# Tuning a minibinder against an AbiEii toxin

The target is a Bacteroidota AbiEii toxin, a nucleotidyl transferase from a type IV toxin-antitoxin system. Its binding site combines helices and loops, with many positively charged side chains set among acidic and hydrophobic ones.

Target sequence: MPWIEFPFEVKSNWFEGKTIIRTYDINELLGTKLRALYQRSTGRDLFDLDYSRLNHKLEIPTIIDCFYEYMSVSVGKPPTKKEFLLNMEEKENNPDFTGDMEALLRPEIKYDQNAAFEWLKNEIVEKL

Starting binder, 64 residues: GFSEREREDLKDDLTMAFINFYYSGDEEQFYDDVSSKTGGMTDEEIKAAFPELIEMMRRLRAAR

Predicted structure:
């Protein structure tokens, strides 16, 4: 897959520097993040998807295509819409999932997990 | 060692942490993100999995 160079510059109390992060397109990266969200119970995965939609213009069909590709390689068969929705509802009701970000995020970071779940369901899962 | 899936997941997770940091500017959150994903890993393990990030991680650790 083609690499995209992502310029990265940091200035802080701890260090100062520049680097270039080579990665896939953000939509392709989010496709594998969607796979991770489905396959593991890590609340960070939902946060990353939600934060990315707030900061990038996402191409949802590309994300879904990449998700299908990653699922097909990993387990041979991507989930149906119904299977994905059931998976999300289980995580939505699982304190281990929903509590992950509380300890990780600093208080200044505003994260509305319910809105993130609703966005994911309405804009991605419904289009599976 | 890590399975191939676990190495790719780590690479993707660290890449996301850098991208999120680029947009937030929140270095403390970035350090917490990276530490969360690499806790228990040696520098050698991190370098093998994602070599282009090793220098950034060393800088963050040294600043603490």
């Amino acid at each position: 897959m083609p690499w995209i160079e992502f310029p990265f510059e940091v200035k802080s109390n701890w260090f100062e520097g520049k680097t270039i992060i080579r990665t896939y397109d953000i939509n392709e990266l989010l496709g594998t993040k969607l796979r991770a969200l489905y396959q593991r119970s890590t609340g960070r995965d939902l946060f990353d998807l939600d934060y990315s939609r707030l900061n990038h213009k996402l191409e949802i069909p590309t994300i879904i295509d990449c998700f299908y590709e990653y699922m097909s390689v990993s387990v041979g068969k991507p989930p149906t819409k119904k299977e994905f929705l059931l998976n999300m509802e289980e995580k939505e009701n699982n304190p281990d999932f929903t509590g992950d970000m509380e300890a990780l995020l600093r208080p200044e970071i505003k994260y509305d997990q319910n809105a993130a779940f609703e966005w994911l369901k309405n804009e991605i899962v419904e289009k599976l | 060692g890590f399975s191939e899936r676990e190495r790719e997941d780590l690479k993707d997770d660290l890449t996301m942490a850098f991208i999120n940091f680029y947009y937030s500017g929140d270095e403390e959150q970035f350090y917490d993100d990276v530490s969360s994903k690499t806790g228990g890993m040696t520098d050698e393990e991190i370098k093998a999995a994602f070599p282009e990030l090793i220098e950034m991680m060393r800088r963050l650790r040294a600043a603490r």

All structures and binding changes here come from computation, and none is an experimental observation.

At the start, the binder's first helix pairs D9 and D13 with basic target residues and rests M16 against target L29 and L30. Its second helix meets target R44 and the stretch from L104 to R106. Every edit is to the binder, and each mutant is built on the best design so far and compared with it.

## 1. What does E28V do in the second helix?

Prediction: E28V ranks worse. Binder E28 lies against target R106 and forms a salt bridge with it, which a short, uncharged valine cannot do. Losing that pair is a plausible cause, though the mutant has no reliable modelled position in which to check.

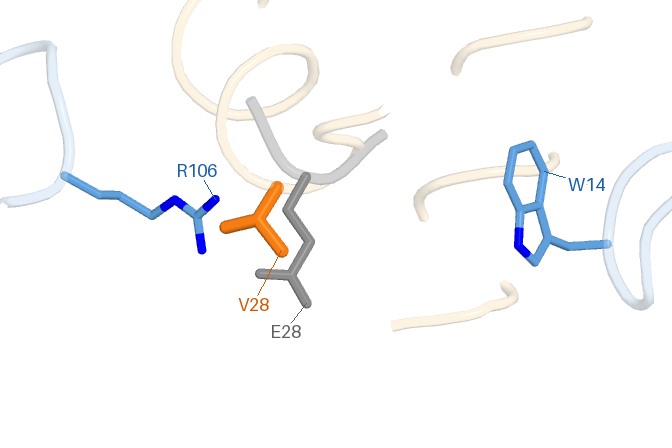
E28V near target W14 and R106, with the old side chain in gray, the new one in orange and target residues in blue. Only one of the repeated predictions is pictured each time, with dashes for its possible hydrogen bonds; some don't hold up in repeat predictions, and the text doesn't count them.

## 2. How does R5Q affect the first helix?

Prediction: R5Q leaves the ranking about the same and is not kept. Binder R5 hydrogen-bonds to target S74 and leans on target R35 despite their like charges. Glutamine only grazes them, so relief from repulsion may be offset by lost contact.

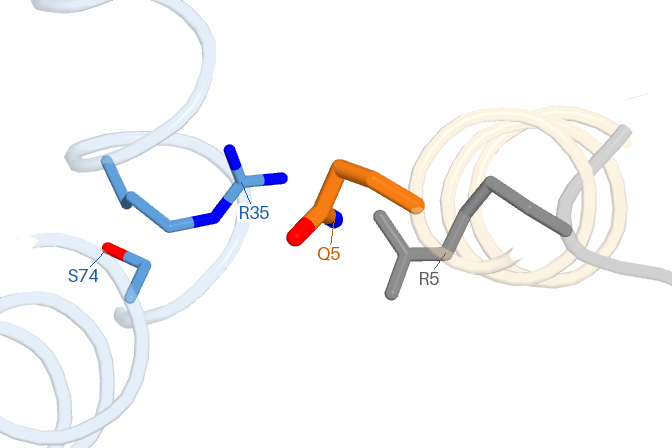
R5Q beside target R35 and S74, with the old binder overlaid on the new pose.

## 3. What follows from M56L in the fourth helix?

Prediction: M56L underperforms in silico. Binder M56 has no consistent contact with the target, and the leucine mutant cannot be placed with confidence. The contacts do not explain this result.

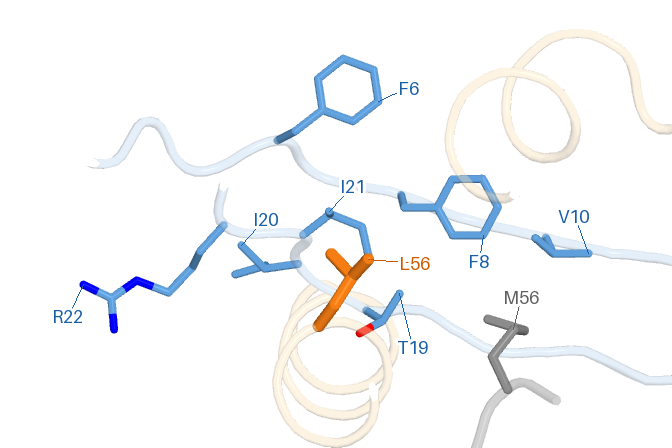
M56L overlaid on the earlier pose, near target F6, F8 and I21.

## 4. How does the complex respond to D13Y?

Prediction: D13Y is expected to be a far weaker binder. In the first helix, binder D13 forms salt bridges with target K33 and R40. Tyrosine removes the charge and adds a bulky ring, probably a poor match for this basic cluster, although the mutant's placement is uncertain.

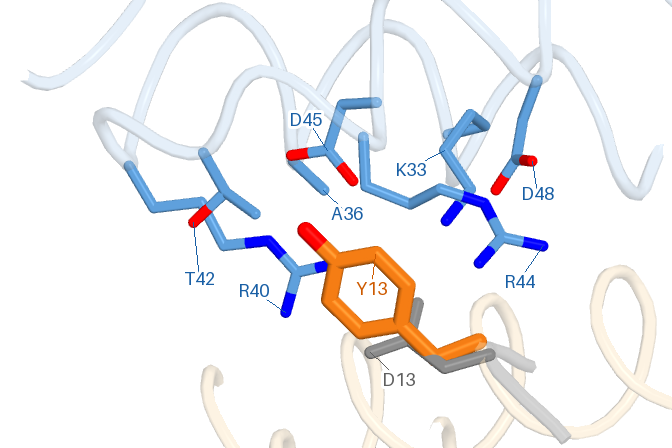
D13Y overlaid on the earlier pose, among target K33, R40, R44 and D45.

## 5. What happens with R5Y?

Prediction: R5Y is predicted to destabilize the complex. It replaces the arginine that touches target R35 and S74, and no dependable pose emerges. Since glutamine is tolerated here, the trouble may be tyrosine's rigid ring more than the missing charge.

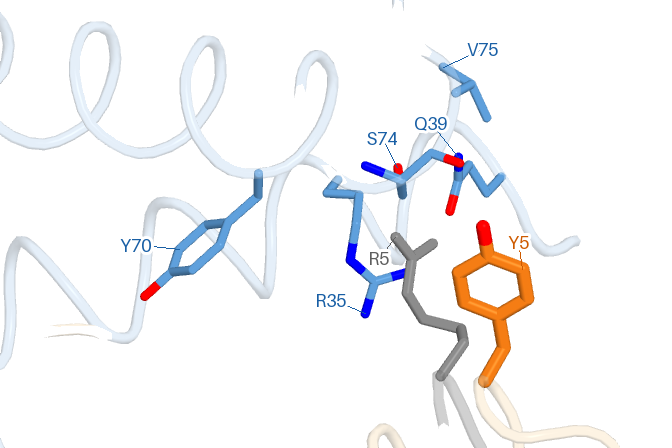
R5Y with target R35, Q39, Y70 and S74.

## 6. Does L60A change the picture?

Prediction: L60A ranks about level and is set aside. Binder L60, in the fourth helix, only brushes target W14, and alanine finds no lasting partner. The binder shifts, bringing its Y23 against target M1 but its E52 near the like-charged target E9. These effects may cancel.

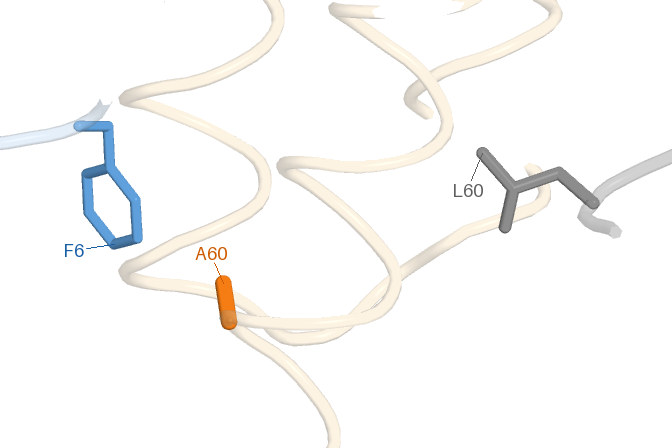
L60A and target F6, with the old binder overlaid on the new pose.

## 7. What comes of D33Y in the second helix?

Prediction: D33Y makes little difference in silico and is not retained. Binder D33 forms a salt bridge with target R44, whereas tyrosine lies against target F47, D48 and L104 and hydrogen-bonds to D48.

As the pose moves, binder F21 gains contact with target F47, Y51 and I109. However, binder N20 loses its hydrogen bond to target D48, and binder Y23 leaves target N55 and H56. It looks like an even trade.

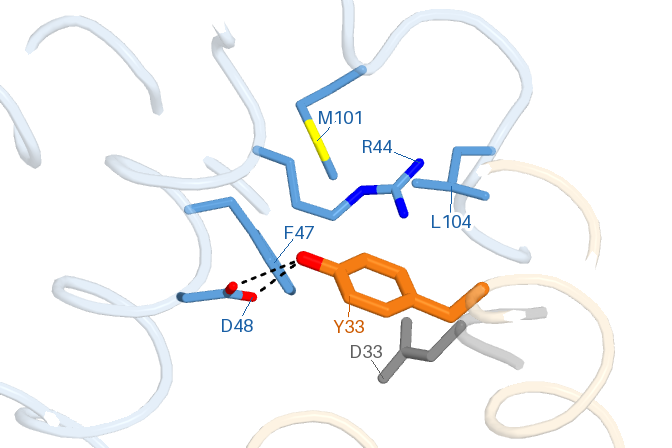
D33Y among target R44, F47, D48 and L104, with the old binder overlaid on the new pose.

## 8. Where does R59W rank?

Prediction: R59W ranks worse. Binder R59 sits in the fourth helix without a regular target partner, and the mutant's binding position is unresolved, so the contacts offer no reason.

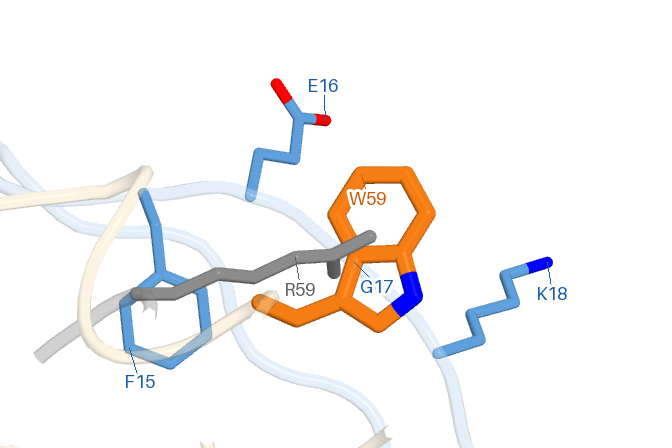
R59W overlaid on the earlier pose, near target F15, E16 and K18.

## 9. What is the effect of K11L?

Prediction: K11L is expected to be a weaker binder. Binder K11, in the first helix, has no persistent target contact to lose, and the mutant yields no trustworthy pose. Again the cause is unclear.

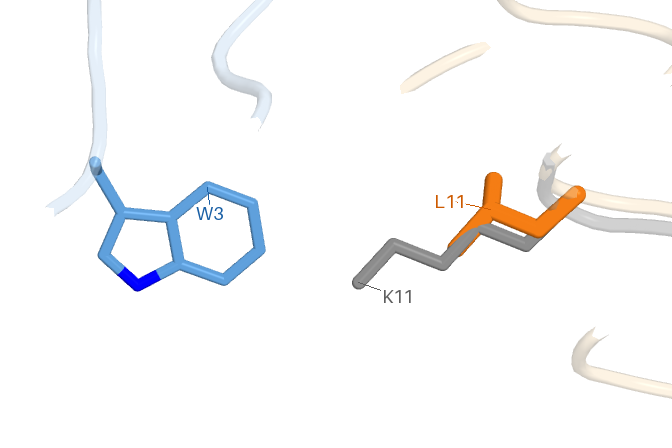
K11L overlaid on the earlier pose, near target W3.

## 10. How does N20R fare in the first helix?

Prediction: With N20R the modelled interface improves, making this the best design so far. Binder N20 hydrogen-bonds to target D48 and touches target Y51. Arginine keeps the Y51 contact, forms a salt bridge with D48 and reaches target F47.

A long, positive side chain seems to suit an acid flanked by aromatic rings, even with target R44 nearby. The pose also shifts: R44 loses its salt bridge to binder D33 and instead hydrogen-bonds to that residue's backbone and to binder S36.

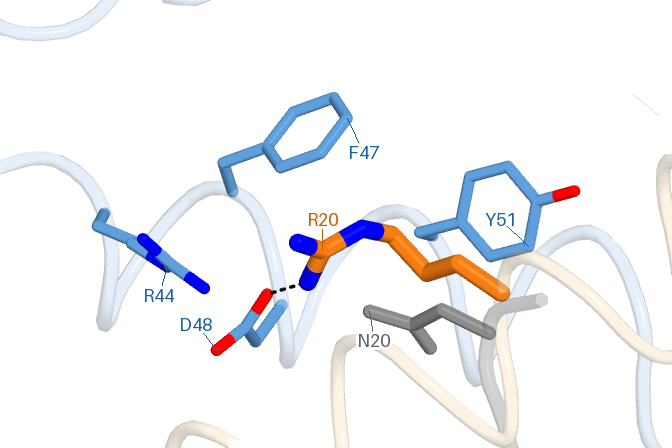
N20R with target R44, F47, D48 and Y51.

## 11. What does the charge reversal D32R do?

Prediction: D32R is predicted to stabilize the complex and is carried forward with N20R. In the second helix, binder D32 hardly reaches target L104 and R106, while arginine settles against both. Because R106 is also positive, reach is a likelier explanation than charge pairing.

The binder moves too, adding contacts from its F2 to target W14 and its L10 to target F15, plus a hydrogen bond from its D13 backbone to target R44.

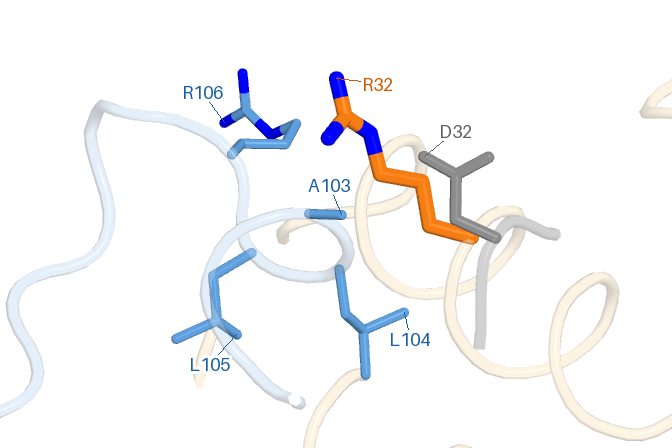
D32R beside target A103, L104, L105 and R106.

## 12. How does L53Q play out in the fourth helix?

Prediction: L53Q outperforms the best design so far in silico and is kept. Binder L53 rests on target F6 and I21. Glutamine retains the F6 contact and hydrogen-bonds to the backbone of target P7, which leucine's side chain cannot do. That bond may outweigh the loss of packing, including that of binder E52 and M56 against target F6.

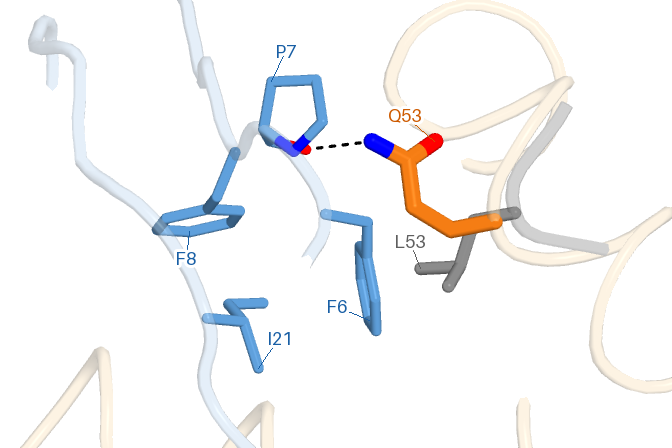
L53Q with target F6, P7, F8 and I21.

## 13. Does K37I move the ranking?

Prediction: K37I ranks about the same, so the best design so far stands. In the second helix, binder K37 touches target R44 and sits near the like-charged target R40. Isoleucine keeps the contact without the charge. Elsewhere, gains and losses appear to balance: for example, binder D13 gains a salt bridge to target R44 while binder D9 loses one to target R40.

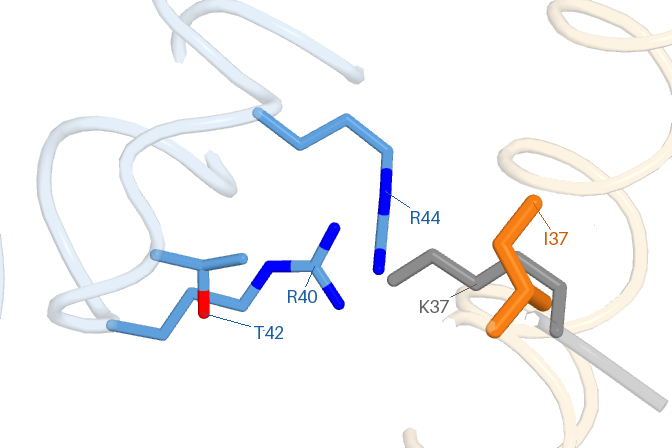
K37I beside target R40, T42 and R44.

## 14. What happens when G39L alters a loop?

Prediction: The modelled interface deteriorates with G39L. Leucine presses against target W14, which binder G39 scarcely reaches. However, binder T15 leaves target I21, and the binder's D13 backbone loses its hydrogen bond to target R44. The loop may need glycine's flexibility more than extra packing.

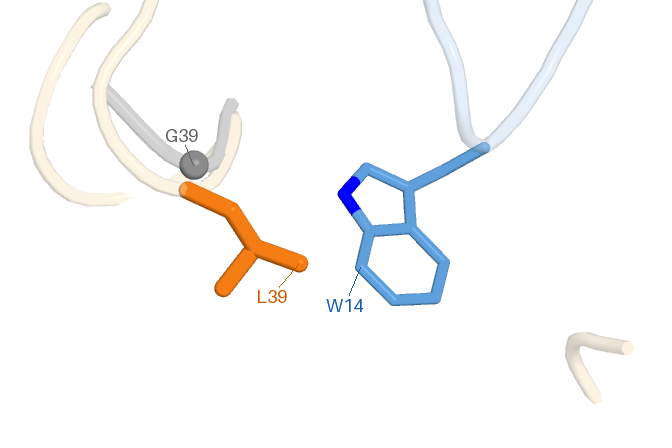
G39L next to target W14.

## 15. What do Y23D and K37I do together?

Prediction: The mutant with Y23D and K37I is expected to be a stronger binder, and both edits are kept. In the first helix, binder Y23 touches target M1, Y51 and N55 and hydrogen-bonds to the M1 backbone. The smaller aspartate stays against Y51 and hydrogen-bonds to both it and target H56.

Binder I37 again lies against target R44. Binder S36 gains contact with target L104, while the backbones of binder D13 and D33 lose their hydrogen bonds to R44. Since K37I alone is neutral on the same design, Y23D probably drives the gain, though the edits could cooperate.

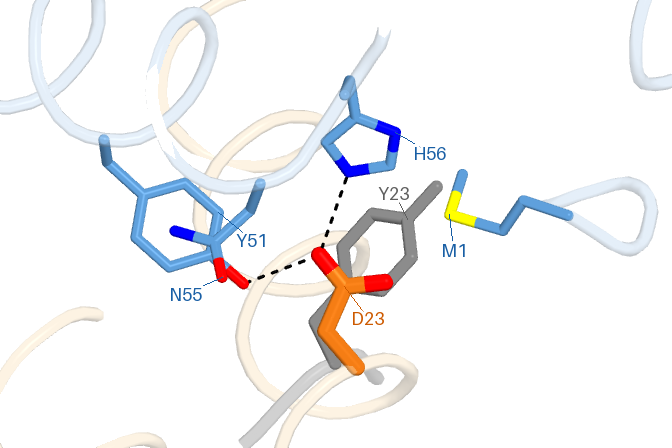
Y23D with target M1, Y51, N55 and H56.

## 16. What does lengthening an acid with D33E do?

Prediction: D33E leaves the modelled interface about as good as before and is not adopted. By now binder D33 only skims target L104, as does glutamate. Binder R32 gains a hydrogen bond to the backbone of target A103 while binder S36 slips off L104, apparently a fair exchange.

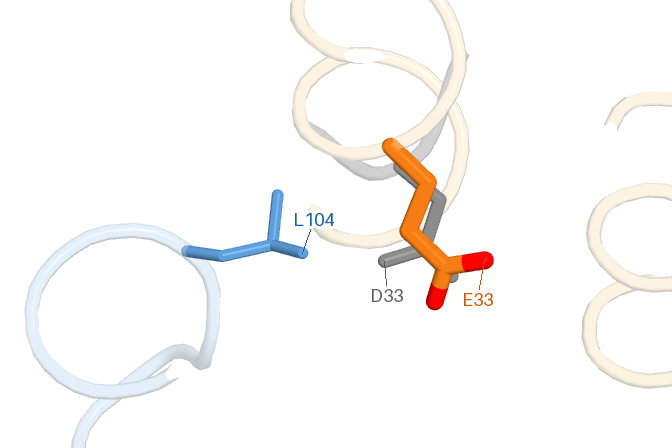
D33E near target L104.

## 17. How do E28W and I37E fare as a pair?

Prediction: Together, E28W and I37E underperform in silico. Tryptophan stays against target R106 but gives up the salt bridge, while binder E37 adds one with target R44. Binder R32 trades its packing against R106 for hydrogen bonds to the target backbone, and binder D12 and F18 lose contact with target T32 and F6, respectively.

The earlier E28V result casts suspicion on removing E28, but this mutant cannot separate the two edits.

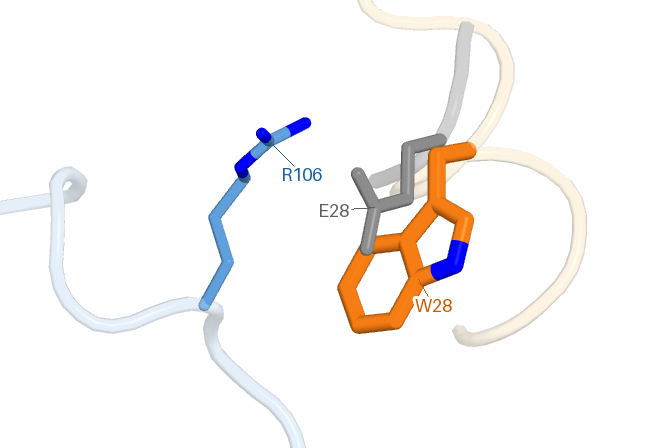
E28W beside target R106.

## What this target wants from a binder

The best design overall is mutant 15, which carries N20R, Y23D, D32R, K37I and L53Q. It ranks far better than the start, and its interface is predicted with confidence.

Final sequence: GFSEREREDLKDDLTMAFIRFYDSGDEEQFYRDVSSITGGMTDEEIKAAFPEQIEMMRRLRAAR

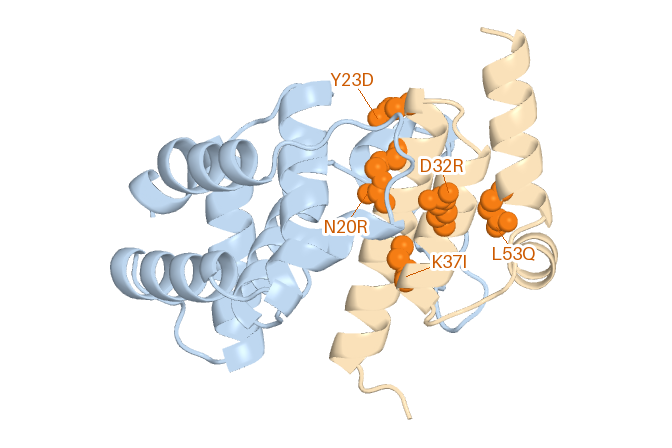
The final complex, with the target in pale blue, the binder in pale orange and side chains that differ from the start as orange spheres.

The predictions favor acids facing the target's basic residues. Binder D9 pairs with target R35 and R40, binder D13 with target K33, R40 and R44, and binder D26 and E28 with target R106. Hydrophobic packing accompanies these pairs, with binder M16 on target L29, and binder L10, L14 and F18 along the target's N-terminal loop.

They also favor a long, positive side chain at binder position 20, reaching target D48 and its aromatic neighbors, and a short hydrogen-bond acceptor at 23, facing target Y51 and H56. Position 32 appears to benefit from enough length to reach target L104 and R106. Position 53 suits an amide that can bond to the target backbone, at P7 when introduced and at E5 in the final model. Position 33 is permissive among the residues tried, and 37 accepts lysine or isoleucine.

Above all, the predictions argue against swapping binder D13 for a bulky, neutral residue. They also disfavor hydrophobic replacements for binder E28, tyrosine at 5 and leucine in place of loop residue G39. Even positions without a steady target contact call for care, since K11L, M56L and R59W all rank worse.